Biochemist: A phenylalanine sits on a helix of this target, with an arginine and a valine nearby. What protein is it, and what faces it?

Structural biologist: It is a hemerythrin-like domain-containing protein from Rhodospirillales, or possibly one domain of it, facing a two-helix minibinder of 86 residues. All structures and binding effects here are computed estimates that only experiments could confirm.

Biochemist: The target reads: MNILWLPSFETGIADIDDDHRELVESVQEIEKNLAAGDIKKCSDLFHQFIEQAAHHFEKEEAFLDSIDFPRLQFHSAVHMRLLEMGKEALKIIETNLDQEAAKKCLEEMIYFLLEDVIKADAEFKSYAQKKGIF

The starting binder reads: DEEEEEEELKEFIAFLKEMIERLAEYIKKYKKELKELKKKAKKGEDPEKAKALAALLALIINRAKELLDDLEEMFEDFEEKLEELQ

Folding the sequences together gives this model.
Amino acid sequence: MNILWLPSFETGIADIDDDHRELVESVQEIEKNLAAGDIKKCSDLFHQFIEQAAHHFEKEEAFLDSIDFPRLQFHSAVHMRLLEMGKEALKIIETNLDQEAAKKCLEEMIYFLLEDVIKADAEFKSYAQKKGIF
Amino acid sequence: DEEEEEEELKEFIAFLKEMIERLAEYIKKYKKELKELKKKAKKGEDPEKAKALAALLALIINRAKELLDDLEEMFEDFEEKLEELQ
């Protein structure tokens, strides 16, 4: 299942939206290499993706905290769990280069991580606009 | 404005419910696959490969269940907040 960038994913915050586009592009590159069967490269790319996501989440949470966003706890919980799942999956894949199952689990994890995170971020767009922050 | 806050909360609760339902479906799917992998780990031609795959899938299922529990707790909390605004 391929992830695509949709206009409804946009938060209206340029830095956040740029980060989201980069994360989607990273997922697309991982999916391409999974289809080609290059699991070692997929593992390296996923490691980089996790670091990109962690940095993005830290930036996003700091921003939401600075504006007293009332549902910061939701975003923090989702971010923490997704990063933990990603790091643990990567560790297993790095030590077990079984191509078929690693491909399947990595695709499901990547899709799950991005679709749920990006859709959730649209929620603070309305809040920030109403507060005059953007 | 309490009417604006109420509407925003309603929209978020609906989104949260949809996310919970999708996550529960994925967990059910993963549990079926894990069950088959455990059979292959005991009786299959390549049991060490099946064991490694089962460990990966079990990890994903456990973390997804933890997230589901967090989301369900938040859903209940936000429903209570909505009732206080109504």

What does R22Y+Y30L do to the binder?

Structural biologist: Binder Arg22 forms a salt bridge with target Glu115 and a hydrogen bond with Tyr111, close to the like-charged Lys119, while binder Tyr30 rests against target Glu108. The design underperforms the start in silico and is dropped. No reliable bound arrangement emerges, so lost polar contacts are only a possible cause, and neither replacement can be singled out.

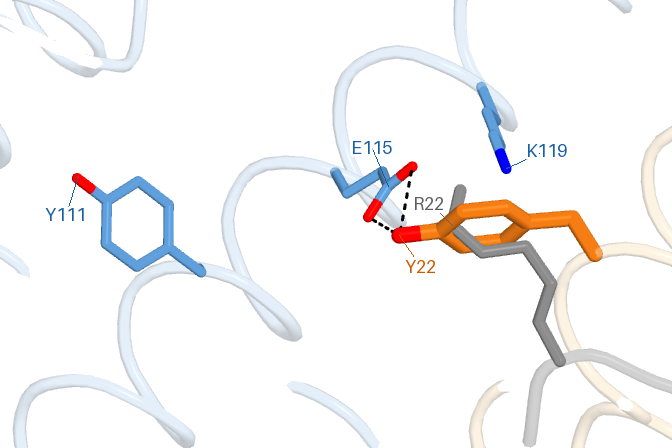
R22Y near target Tyr111, Glu115 and Lys119, with the old side chain gray, the new one orange and target residues blue. Dashes in these pictures mark polar contacts in a single prediction; a bond that most other predictions lack is treated as absent in the text.

Biochemist: How about E8D+L56F?

Structural biologist: On the first helix, Glu8 touches target Lys130; on the second, Leu56 meets target Ala89, Ile92 and Cys105. In silico, this pair outperforms the start and becomes the current lead. Asp8 pairs with target Arg71, and Phe56 reaches Ala89, Cys105, Glu108 and Met109. The ring may fill this largely nonpolar patch more fully, though the new salt bridge could also contribute.

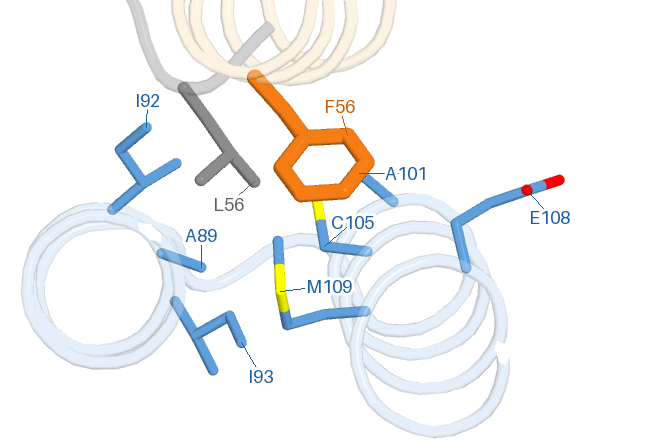
L56F among target Ala89, Ile92, Cys105, Glu108 and Met109.

Biochemist: And F56Y on top of that?

Structural biologist: It adds a hydroxyl to the ring lying against target Cys105 and Met109. The design underperforms the current lead in silico, so phenylalanine stays. Tyr56 touches target Ile92 and Cys105, hydrogen bonding to the latter's backbone, but leaves Ala89, Glu108 and Met109. Accommodating the polar group probably costs more packing than the bond repays.

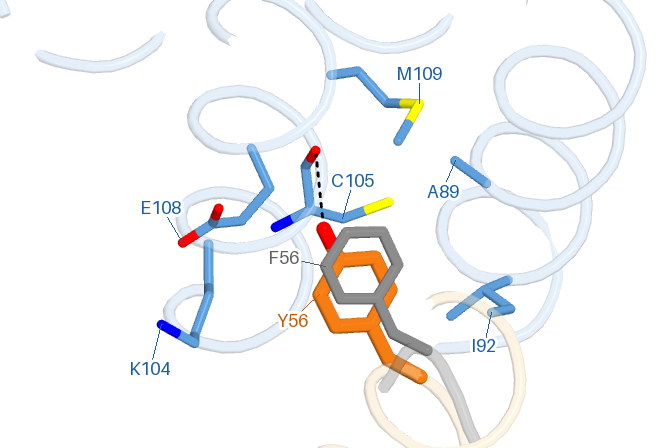
F56Y with target Ile92, Cys105, Glu108 and Met109.

Biochemist: What happens with F12R+F15N?

Structural biologist: Both binder rings contact target Phe74 and Glu123, with Phe12 also touching Arg71 and Phe15 touching Lys119. This design underperforms by a wide margin in silico and is discarded. It has no dependable docked structure. Two polar side chains presumably cannot replace the nonpolar cover over Phe74, and Arg12 might also repel target Arg71.

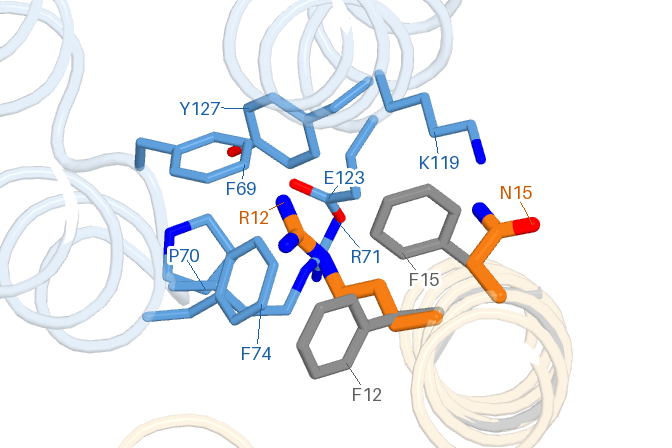
F12R+F15N laid onto the earlier design's pose, near target Arg71, Phe74, Lys119 and Glu123.

Biochemist: What about L59M?

Structural biologist: Leu59, on the second helix, lies against target Glu88, Ala89 and Ile92. Methionine outperforms it in silico and joins the current lead. The partners stay the same, so the contacts offer little explanation; a flexible, unbranched chain may simply fit better.

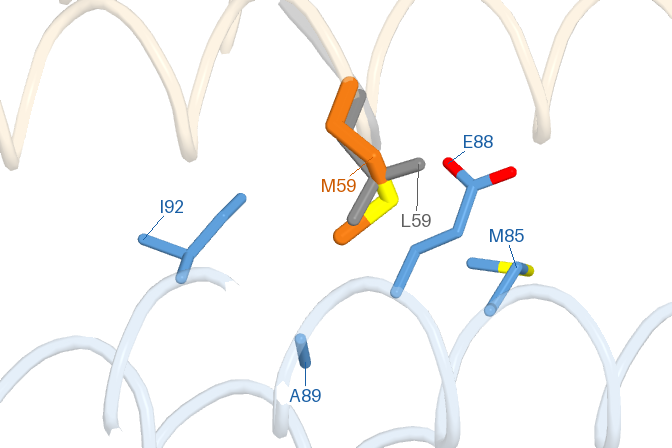
L59M beside target Met85, Glu88, Ala89 and Ile92.

Biochemist: And its neighbours, with I60F+R63M?

Structural biologist: Ile60 only grazes target Met85 and Met109, while Arg63 touches Met85 and forms a salt bridge with Glu88. Together the replacements outperform the current lead in silico, and both are kept. Phe60 nestles against target Met85 and Phe112, and Met63 lies along Glu84, Met85 and Glu88. Better burial of Met85 plausibly outweighs the lost salt bridge, but the credit cannot be divided.

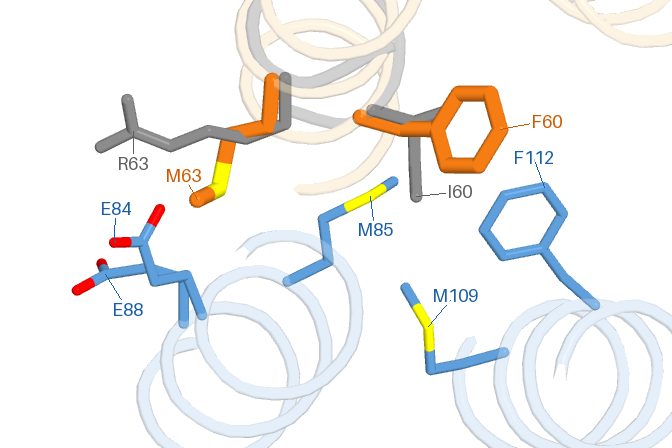
I60F+R63M around target Glu84, Met85, Glu88, Met109 and Phe112.

Biochemist: How does F15M fare?

Structural biologist: Phe15 spans target Phe74, Lys119 and Glu123. With methionine there, the design underperforms in silico and is set aside. Met15 keeps Phe74 and Glu123 but misses Lys119, and binder Met19 loses target Val78. A broad ring seems to cover this surface better.

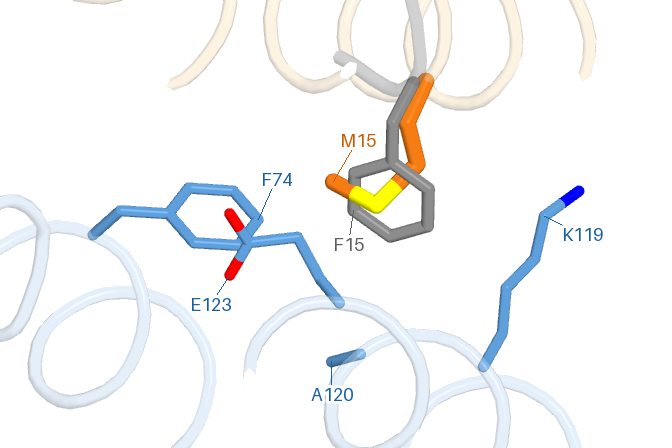
F15M facing target Phe74, Lys119 and Glu123.

Biochemist: What does the charge reversal E66K do?

Structural biologist: Binder Glu66 pairs with target Arg81 but also sits near the like-charged Glu84. The result is a tie in silico, leaving the current lead unchanged. Lys66 merely rests against Arg81. Losing an attraction and a repulsion together may even out.

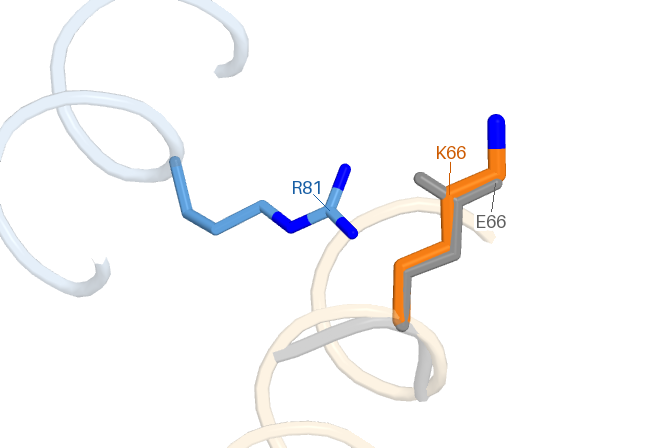
E66K next to target Arg81.

Biochemist: And F15Y+M74L?

Structural biologist: Binder Phe15 and Met74 both touch target Phe74, and Phe15 also reaches Lys119 and Glu123. In silico the pair underperforms, so neither is retained. Leu74 keeps its partner and adds target Gln73, whereas Tyr15 loses Lys119, as Met15 does. Binder Arg22 and Tyr26 also lose polar contacts. The hydroxyl may disturb the first helix's fit, though Leu74 could be responsible.

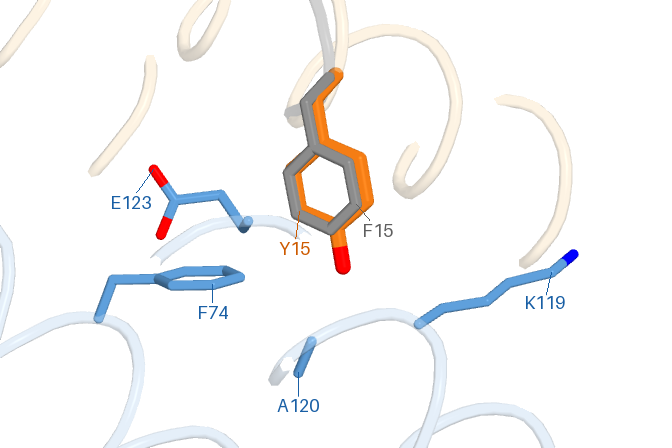
F15Y with target Phe74, Lys119, Ala120 and Glu123.

Biochemist: What comes of L37Y+K49A?

Structural biologist: Leu37 has no lasting contact with the target; Lys49 touches target Asp98 and forms a salt bridge with Glu100. The design matches the current lead in silico and is not adopted. Tyr37 just brushes target Lys104, Ala49 keeps only Asp98, and binder Glu33 gains a salt bridge to Lys104. These peripheral charge pairs may be interchangeable.

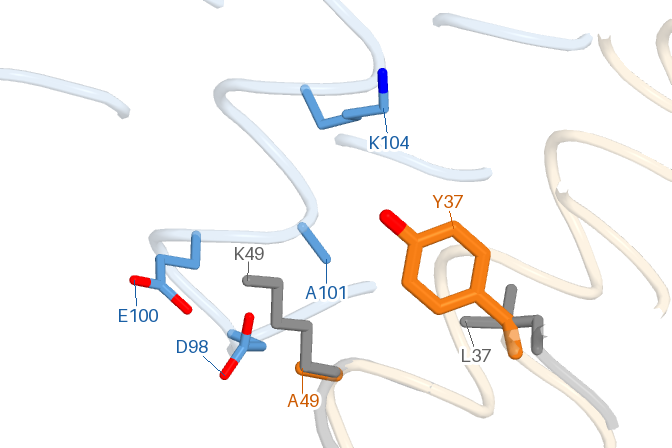
L37Y+K49A near target Asp98, Glu100 and Lys104.

Biochemist: How about A55R?

Structural biologist: Ala55, on the second helix, scarcely reaches target Ile92. Arginine underperforms in silico, and alanine remains. Arg55 does lie against Ile92, so added contact alone is not enough; perhaps a charged group is poorly suited beside that nonpolar side chain.

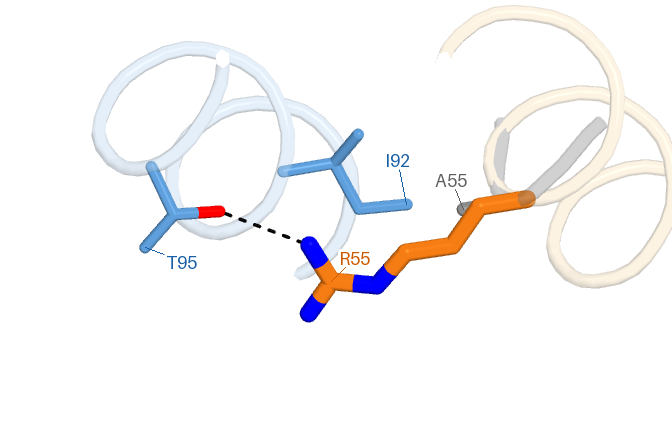
A55R beside target Ile92 and Thr95.

Biochemist: And F56L+A64G?

Structural biologist: In the current lead, Phe56 contacts target Cys105, Glu108 and Met109, while Ala64 lightly touches Met85. This combination underperforms in silico and is left behind. Leu56 reaches only target Lys104 and Cys105, and Gly64 has no stable partner. Reduced packing fits the earlier results at position 56, but glycine may also destabilize the helix.

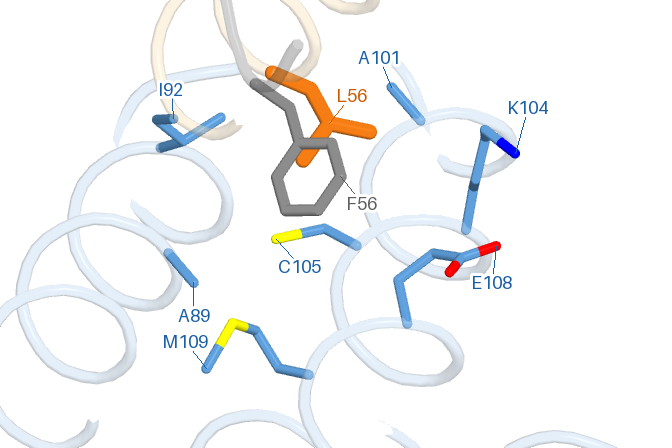
F56L among target Lys104, Cys105, Glu108 and Met109.

Biochemist: What does Y30M do?

Structural biologist: Binder Tyr30 donates a hydrogen bond to target Glu108. The methionine design underperforms in silico, so tyrosine is retained. Met30 hardly reaches Glu108, binder Phe56 slips off Glu108 and Met109, and binder Tyr26 loses its hydrogen bond to Glu115. Tyr30 may steady this region, which would also fit the result with leucine there.

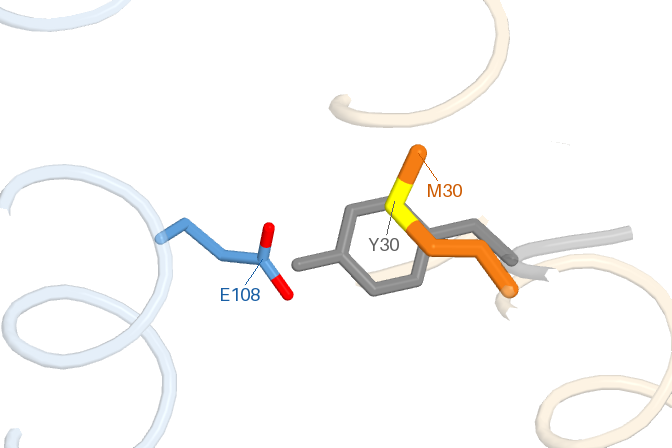
Y30M opposite target Glu108.

Biochemist: How does L68K+L71Y compare?

Structural biologist: Binder Leu68 makes no persistent target contact, and Leu71 sits against target Phe74. In silico the design comes out about level, and the current lead stands. Lys68 remains unengaged, while Tyr71 touches target Phe74 and Val78. Binder Phe15 and Met19 shift off Phe74 toward target Ala120 and Lys119, so the packing appears redistributed without net gain.

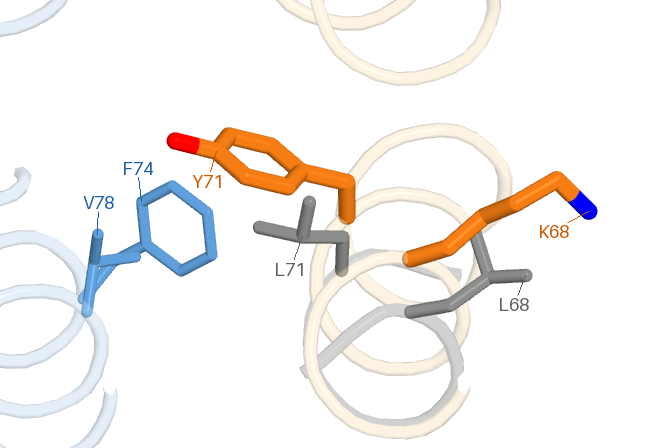
L68K+L71Y with target Phe74 and Val78.

Biochemist: And R22Q?

Structural biologist: Binder Arg22 now pairs with target Asp116, still close to positive Lys119. Glutamine performs about equally in silico and is not carried forward. Gln22 hydrogen bonds to Lys119, apparently making up for the salt bridge while removing the repulsion.

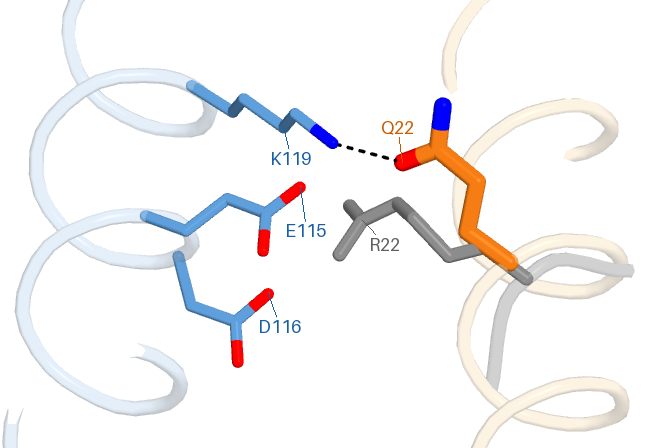
R22Q near target Glu115, Asp116 and Lys119.

Biochemist: What about Y26H?

Structural biologist: Binder Tyr26 leans on target Phe112 and hydrogen bonds to Glu115. Histidine underperforms in silico and is rejected. His26 holds no steady contact, and binder Arg22 loses its salt bridge to Asp116. The smaller ring is probably too short to do either of tyrosine's jobs.

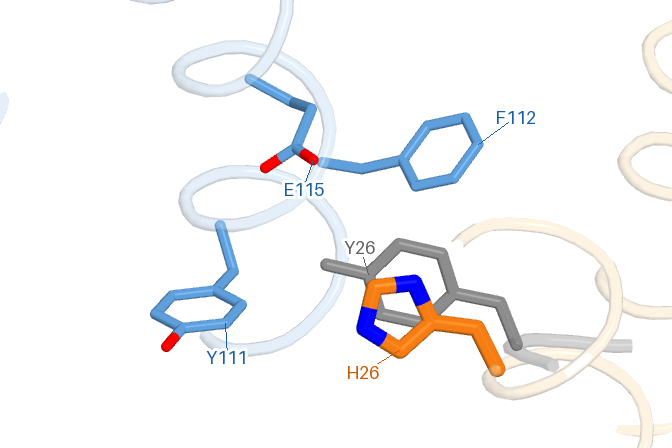
Y26H facing target Tyr111, Phe112 and Glu115.

Biochemist: Which design is best overall?

Structural biologist: The one carrying E8D+L56F+L59M+I60F+R63M. It far outperforms the start in silico, with a confidently predicted interface.

Its sequence is: DEEEEEEDLKEFIAFLKEMIERLAEYIKKYKKELKELKKKAKKGEDPEKAKALAAFLAMFINMAKELLDDLEEMFEDFEEKLEELQ

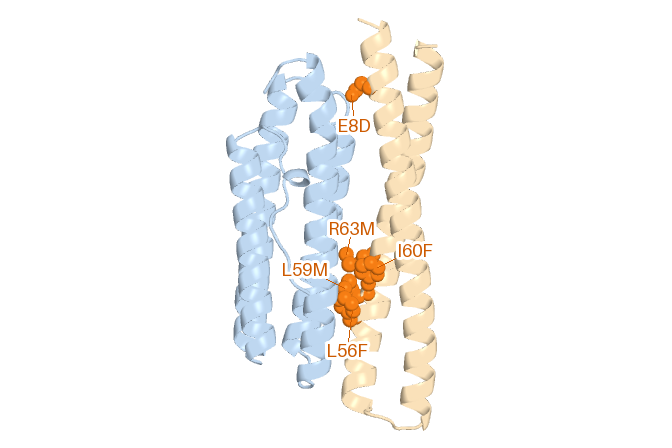
The final complex, with the target pale blue, the binder pale orange and side chains that differ from the start as orange spheres.

Biochemist: So what does this target want from a binder?

Structural biologist: The predictions favor nonpolar cover over two regions. Around target Phe74, keep binder Phe12 and Phe15, supported by Leu16, Met19, Leu71 and Met74. Across target Met85, Ile92, Cys105, Met109 and Phe112, they favor phenylalanines at binder positions 56 and 60 and methionines at 59 and 63, with 60 and 63 assessed only together. Binder Tyr26 and Tyr30 supply long rings whose hydroxyls reach target Glu115 and Glu108.

Charges at binder positions 22, 49 and 66 look negotiable, and Asp8 pairs with target Arg71, though its separate benefit is unknown. The predictions argue against making positions 12 and 15 both polar, putting methionine at 15, adding a hydroxyl at 56, placing arginine at 55, or giving up either tyrosine.